# A helical minibinder against a PhnB-like protein

The target is a PhnB-like domain-containing protein from Nocardioidaceae: MRPVNVNLWINDGRIQEAVDHWVSLFPDSRVVSTMAYGEEAGELAGQPMAVVFELQGQAYTAINGGDTRFEPNESVSLAVPCDTQEEIDRLWTGLTDGGKGGPCGWLSDRFGFAWQVYPAALDDHLGDPEKAPRAVAYFMTLDGVPFSIADLEAAVKA

The starting design is a 65-residue minibinder: SEERRRRMLIGFLRILRVYIRAAGDPELLREISEYYEAAEEGEVDPDEIREALIRFARRLMERSR

Co-folded model of the target and the binder:
Amino acid sequence: MRPVNVNLWINDGRIQEAVDHWVSLFPDSRVVSTMAYGEEAGELAGQPMAVVFELQGQAYTAINGGDTRFEPNESVSLAVPCDTQEEIDRLWTGLTDGGKGGPCGWLSDRFGFAWQVYPAALDDHLGDPEKAPRAVAYFMTLDGVPFSIADLEAAVKA
Amino acid sequence: SEERRRRMLIGFLRILRVYIRAAGDPELLREISEYYEAAEEGEVDPDEIREALIRFARRLMERSR
Repeated sequence: MRPVNVNLWINDGRIQEAVDHWVSLFPDSRVVSTMAYGEEAGELAGQPMAVVFELQGQAYTAINGGDTRFEPNESVSLAVPCDTQEEIDRLWTGLTDGGKGGPCGWLSDRFGFAWQVYPAALDDHLGDPEKAPRAVAYFMTLDGVPFSIADLEAAVKA
Repeated sequence: SEERRRRMLIGFLRILRVYIRAAGDPELLREISEYYEAAEEGEVDPDEIREALIRFARRLMERSR
């Protein structure tokens, strides 16, 4: 069995734009392969049908969805646990460029995909019954702004 | 997009209410529960829901001190 992978349906022929954007934001990321339409596809010939790429060693496939009935939403999001404030700020800025920051570390990027950028330590705090209410109360105050690691740590200590 | 944001904010009200209930503050629990029901039944402006969420969250933090 091979590892489970994620397919991302991209509308309006923006598949290469999306992959190039995401690969540029994450370290250790690359395009793995491109599967193009053949000459039998007429005007589509040579255009990407699917692009396999990696973000930090995790595999994804971007699929050219054309003008489809699918739109991304928050029922699935790409989780980005970060170790440093610099990582949080950089990824927040890059992913919200052309998109929109949302509540609690969530954002919608320029392709409509949902991401959450957050401190990796949050998972430990949410698993601690004494810290979880304070961690939850802190991140419920966030809307359109990234997490602050310092503010999260101060909230769980108070 | 606005509907996605509204639905997220309503979901976060539900989560916050769980923690408010656990804190044992009947007045705060009643207040957030009444607000949640109004927000879910009506087309409440997402910015109003966001502001209410922040206010309830701050009150929970103050209770936890």

The site combines a helical stretch of the target, from Ala132 to Thr141, with a nonpolar patch of Pro103, Cys104 and Trp106. Its charged residues include Glu74, Lys100, Arg134 and Asp143. The binder meets it with helices 1 and 3 and a short tail. Every residue named here with a number above 65 is the target's, and the rest are the binder's.

All structures and effects are computed by structure prediction, not measured. Each variant is made from the working design, the best so far, and replaces it only by improving on it.

## L16V + Y19V

In helix 1, Leu16 grazes the target's Met140, and Tyr19 lies against Ala132, Pro133 and Val136. Swapping both for valine is expected to reduce affinity. No reliable pose emerges. The short, branched side chains may fail to reach the target, though neither swap can be blamed alone.

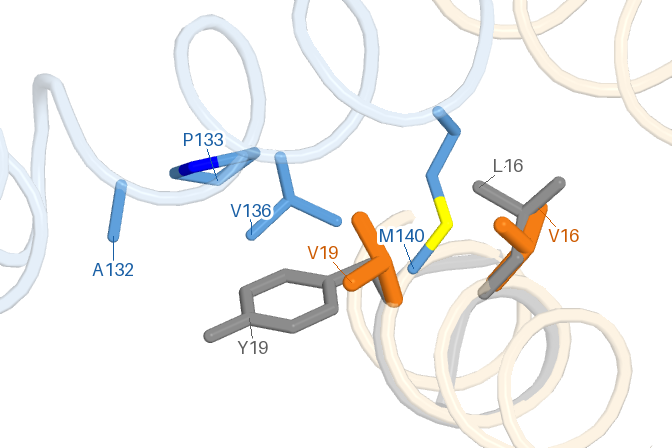
L16V + Y19V laid onto the earlier pose, with old side chains gray, new ones orange, and target residues Ala132, Pro133, Val136 and Met140 blue. The close-ups each come from a single predicted structure, whose polar contacts are dashed; the discussion ignores those that don't recur across predictions.

## R5N + L53F

Arg5 pairs with the target's Asp143 but sits near the positive Lys100, while Leu53 in helix 3 touches Met140. Expected affinity holds steady. Asn5 gives up both attraction and repulsion, which may cancel, and Phe53 keeps Met140 while reaching Cys104.

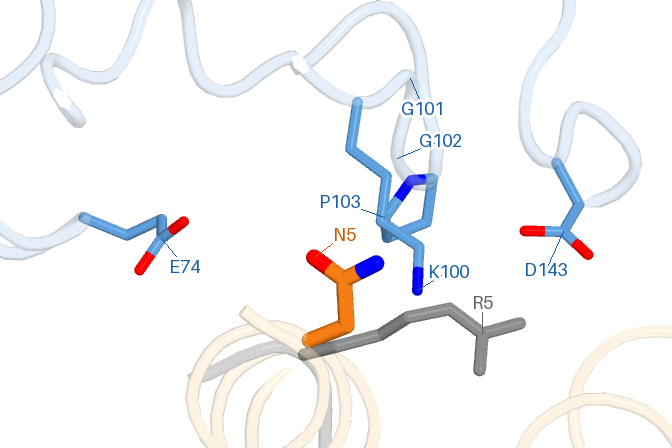
R5N near target residues Lys100, Pro103 and Asp143.

## R5E + L60Q

This variant reverses the charge of Arg5, near the target's Lys100 and Asp143, and puts an amide in place of Leu60, which rests on Ala137. The pair is expected to leave affinity much the same. Glu5 bridges to Lys100, apparently trading one ion pair for another, and Gln60 still meets Ala137.

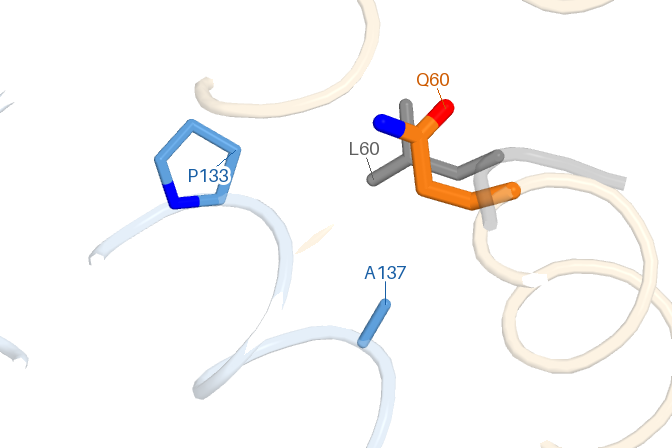
L60Q beside target residues Pro133 and Ala137.

## R4N + Y19M + M61Q + S64W

Arg4 pairs with the target's Glu74 and hydrogen-bonds to the backbone of Pro72 and Gly112. Tyr19 covers Ala132, Pro133 and Val136, Met61 touches Ala137, and Ser64 meets Arg134. Little change in affinity is expected. Asn4 hardly reaches the target and Met19 loses Ala132, but Gln61 retains Ala137 and Trp64 spreads over Pro133, Arg134 and Ala137. Gains may offset losses.

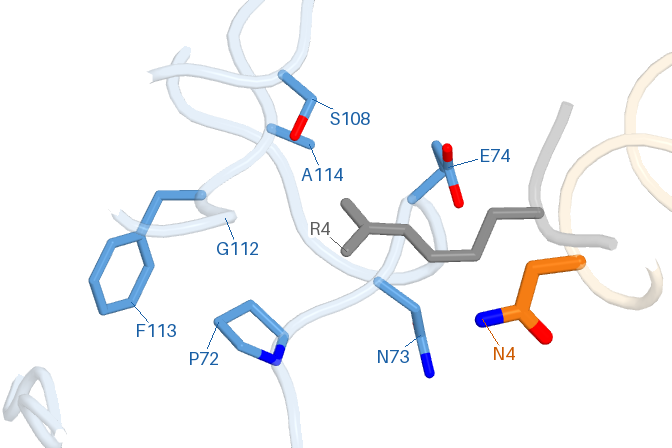
R4N among target residues Pro72, Asn73, Glu74 and Gly112.

## S64D

Ser64 leans on the target's Arg134 and hydrogen-bonds to it through its own backbone. Aspartate leaves predicted affinity about level. It only brushes Pro133 and Arg134 and forms no salt bridge, so a nearby opposite charge seems insufficient.

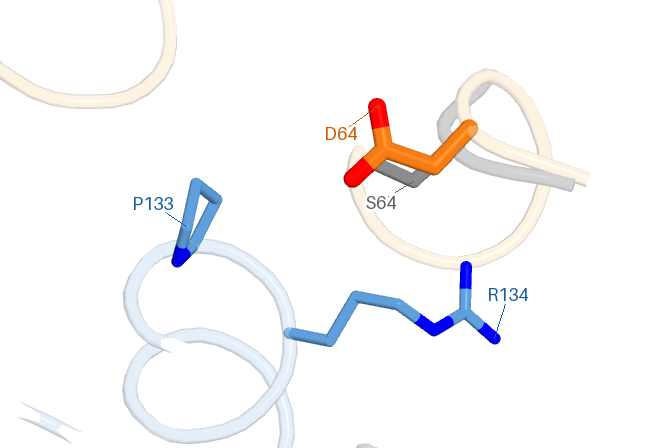
S64D beside target residues Pro133 and Arg134.

## F12L + L60V

Phe12 sits among the target's Pro103, Cys104, Trp106 and Met140, and Leu60 touches Ala137. Shrinking both is expected to enhance affinity, and this variant replaces the start as the working design. Leu12 keeps all those partners except Trp106, and Val60 keeps Ala137. Arg134 now bonds to the backbone of Val60 and Met61 instead of Ser64. Smaller side chains may let the helices settle differently, though the swaps' contributions cannot be separated.

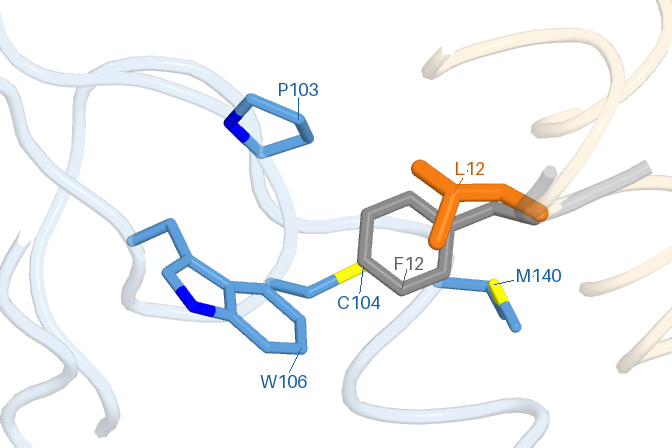
F12L among target residues Pro103, Cys104, Trp106 and Met140.

## R4N + I15M + Y19E + A57Y

Arg4 pairs with the target's Glu74, Ile15 touches Met140, Tyr19 covers the Pro133 patch, and Ala57 faces Ala137. Together the swaps are expected to reduce affinity sharply, and the binder cannot be placed with confidence. A charge on a nonpolar patch and a bulky ring in a tight space are both plausible causes.

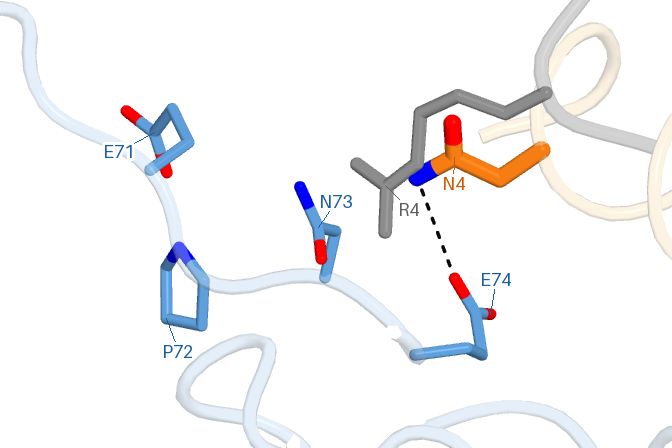
R4N near target residues Glu71, Pro72, Asn73 and Glu74.

## Y19G

Glycine removes the ring that covers the target's Ala132, Pro133 and Val136. The swap is expected to reduce affinity. Only a faint contact with Pro133 survives, so lost packing is the likely cost, perhaps along with a looser helix.

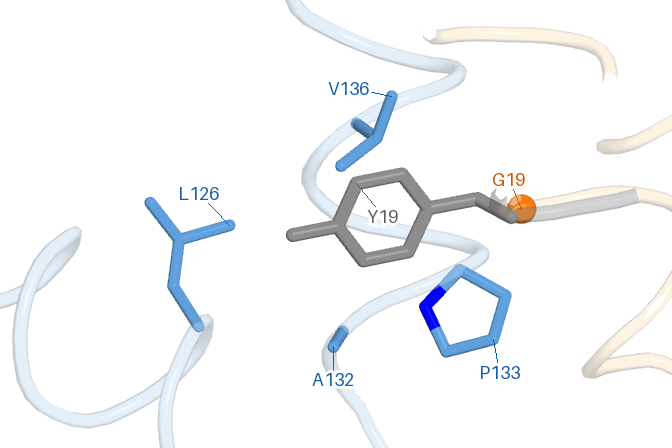
Y19G opposite target residues Leu126, Ala132, Pro133 and Val136.

## M61L

Met61 lies on the target's Ala137 and Tyr138, with its backbone bonded to Arg134. Leucine is expected to enhance affinity and joins the working design. It keeps these contacts and also packs against Arg134, while Ala57 reaches Met140 and Arg65 reaches Ala158. The branched, less flexible side chain probably seats helix 3 more snugly.

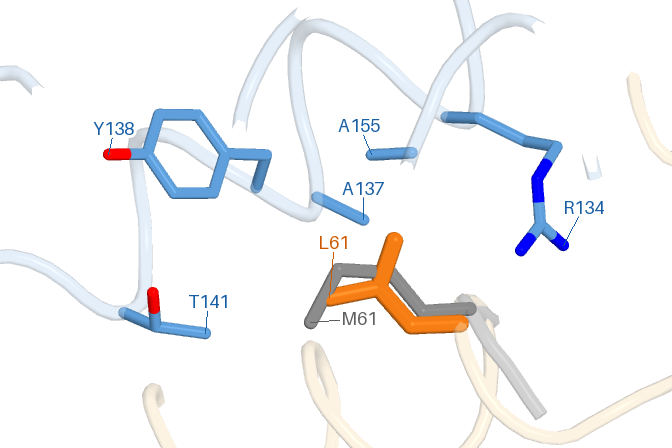
M61L against target residues Arg134, Ala137 and Tyr138.

## L53H

Leu53 makes a nonpolar contact with the target's Met140. With histidine, a large reduction in affinity is expected. His53 still touches Met140 and adds a hydrogen bond to its backbone, so the contacts do not explain the loss. Partly burying a polar ring may be costly.

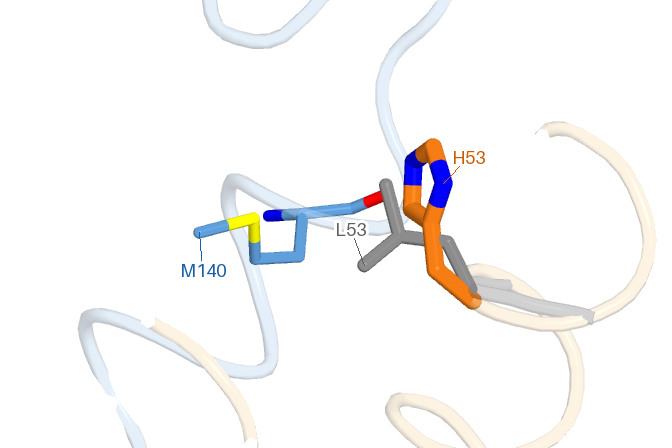
L53H beside the target's Met140.

## Y19V + A57M

Tyr19 spans the target's Ala132, Pro133 and Val136, and Ala57 fits against Ala137 and Met140. This pair is expected to reduce affinity greatly. The pose is too uncertain to read, but valine may leave a gap while methionine crowds the target helix.

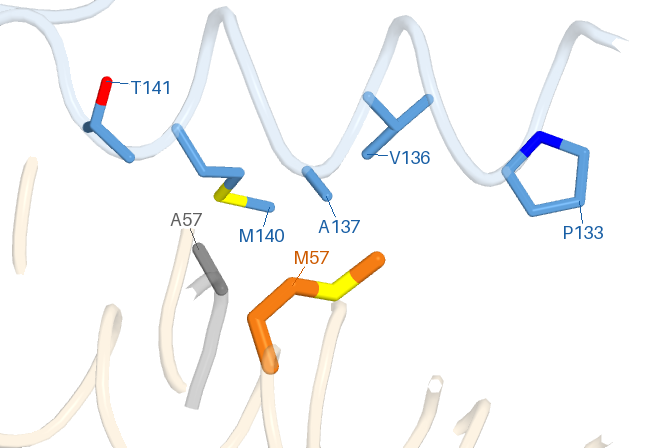
A57M facing target residues Val136, Ala137, Met140 and Thr141.

## L16A

In the working design, Leu16 rests against the target's Met140. Trimming it to alanine is expected to reduce affinity severely. Ala16 scarcely reaches Met140, Leu53 and Ala57 lose it, and Leu61 leaves Tyr138. Leu16 thus appears to support a nonpolar cluster involving both binder helices.

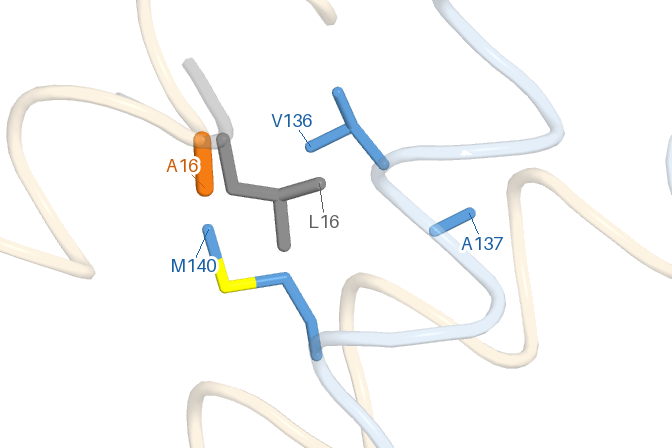
L16A near target residues Val136, Ala137 and Met140.

## A57G

The methyl group of Ala57 meets the target's Ala137 and Met140. Its removal is expected to reduce affinity. Gly57 only skims Ala137 and Thr141, and Leu53 loses Met140. Alanine probably both fills a small space and steadies the helix.

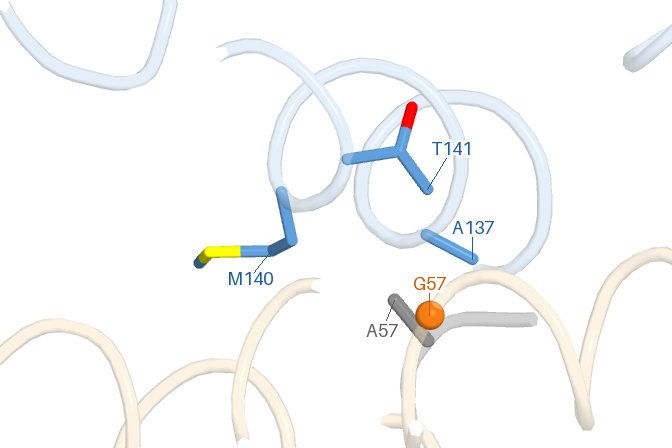
A57G facing target residues Ala137, Met140 and Thr141.

## R55A

Arg55, in helix 3, has no lasting contact with the target. Expected affinity is essentially unchanged by alanine, which has none either. The position seems to lie outside the interface.

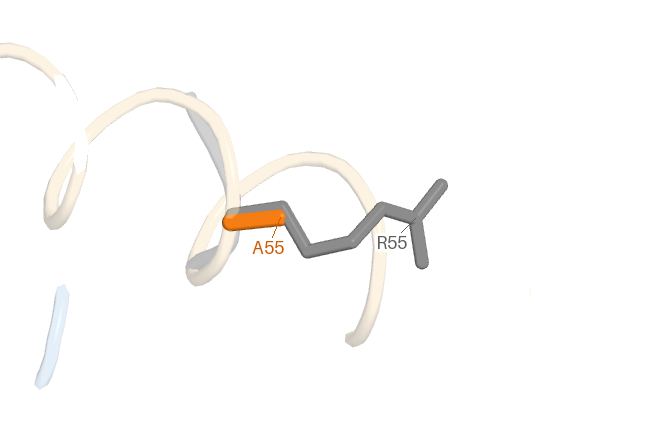
R55A, with no target residue close enough to draw.

## Y19L

Leucine replaces the aromatic ring lying over the target's Ala132, Pro133 and Val136. A steep reduction in affinity is expected. Leu19 misses Ala132, Leu53 parts from Met140, and Val60 loses its bond to Arg134. Tyrosine's reach and flat shape may matter, although methionine also misses Ala132 and is tolerated alongside other swaps, so that contact is not the whole explanation.

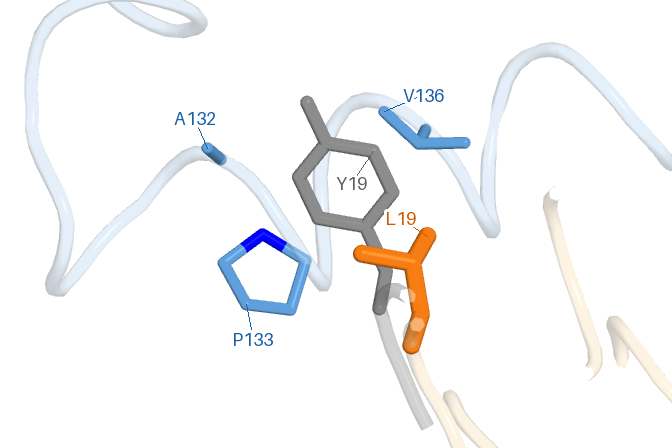
Y19L over target residues Ala132, Pro133 and Val136.

## M8F + P46A + L53R + I54K

Met8 touches the target's Pro103 and Trp106, Leu53 touches Met140, and Ile54 touches Thr141, while Pro46 has no regular partner. The combination is expected to enhance affinity and becomes the working design.

Phe8 keeps Pro103 and Trp106 and adds Glu74, although Arg4 loses its salt bridge there. Arg53 lies along Met140 and hydrogen-bonds to the backbone of Met140 and Leu142. Lys54 retains Thr141 and pairs with Asp143, which now also has the binder's like-charged Glu51 nearby. Ala46 stays out of contact. Long basic side chains may suit this edge because their stems pack while their tips reach polar partners, but no single swap can take the credit.

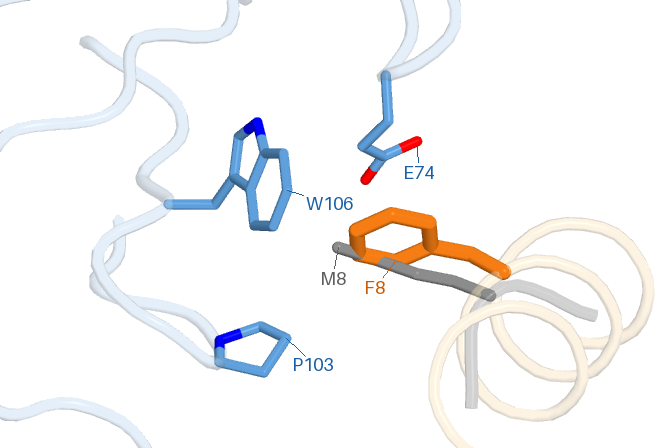
M8F against target residues Glu74, Pro103 and Trp106.

## The resulting design

This last variant is the best overall, with predicted affinity far above that of the start. It carries M8F + F12L + P46A + L53R + I54K + L60V + M61L.

Its sequence is: SEERRRRFLIGLLRILRVYIRAAGDPELLREISEYYEAAEEGEVDADEIREARKRFARRVLERSR

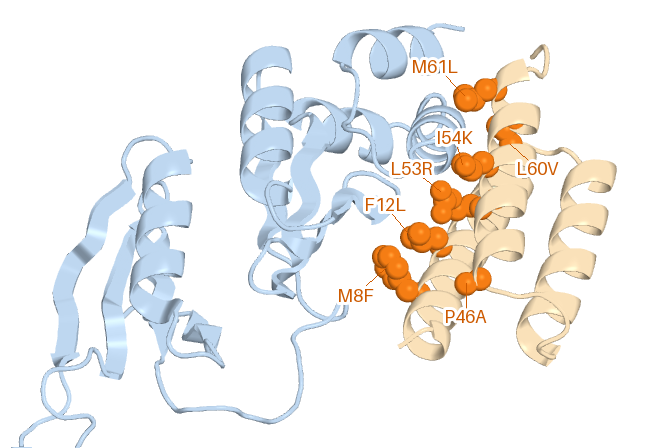
The final complex, with the target pale blue, the binder pale orange, and side chains that differ from the start as orange spheres.

## What the target wants

The predictions favor a nonpolar cluster around the target's Met140, built from the binder's Leu12, Ile15, Leu16 and Ala57, with Tyr19 covering Ala132, Pro133 and Val136. Single swaps most directly support leucine at 16, tyrosine at 19, alanine at 57, and leucine at 61 against Arg134, Ala137 and Tyr138.

In combination, they also favor Phe8 on Pro103 and Trp106, modest aliphatic side chains at 12 and 60, and long basic ones at 53 and 54, which join Arg50 at the edge around the target's Asp143.

They disfavor trimming Leu16, glycine at 19 or 57, leucine at 19 and histidine at 53. Valine or glutamate at 19 and bulky residues at 57 are also suspect, though seen only with other swaps. The changes tried at 5, 55 and 64 bring little predicted gain or loss.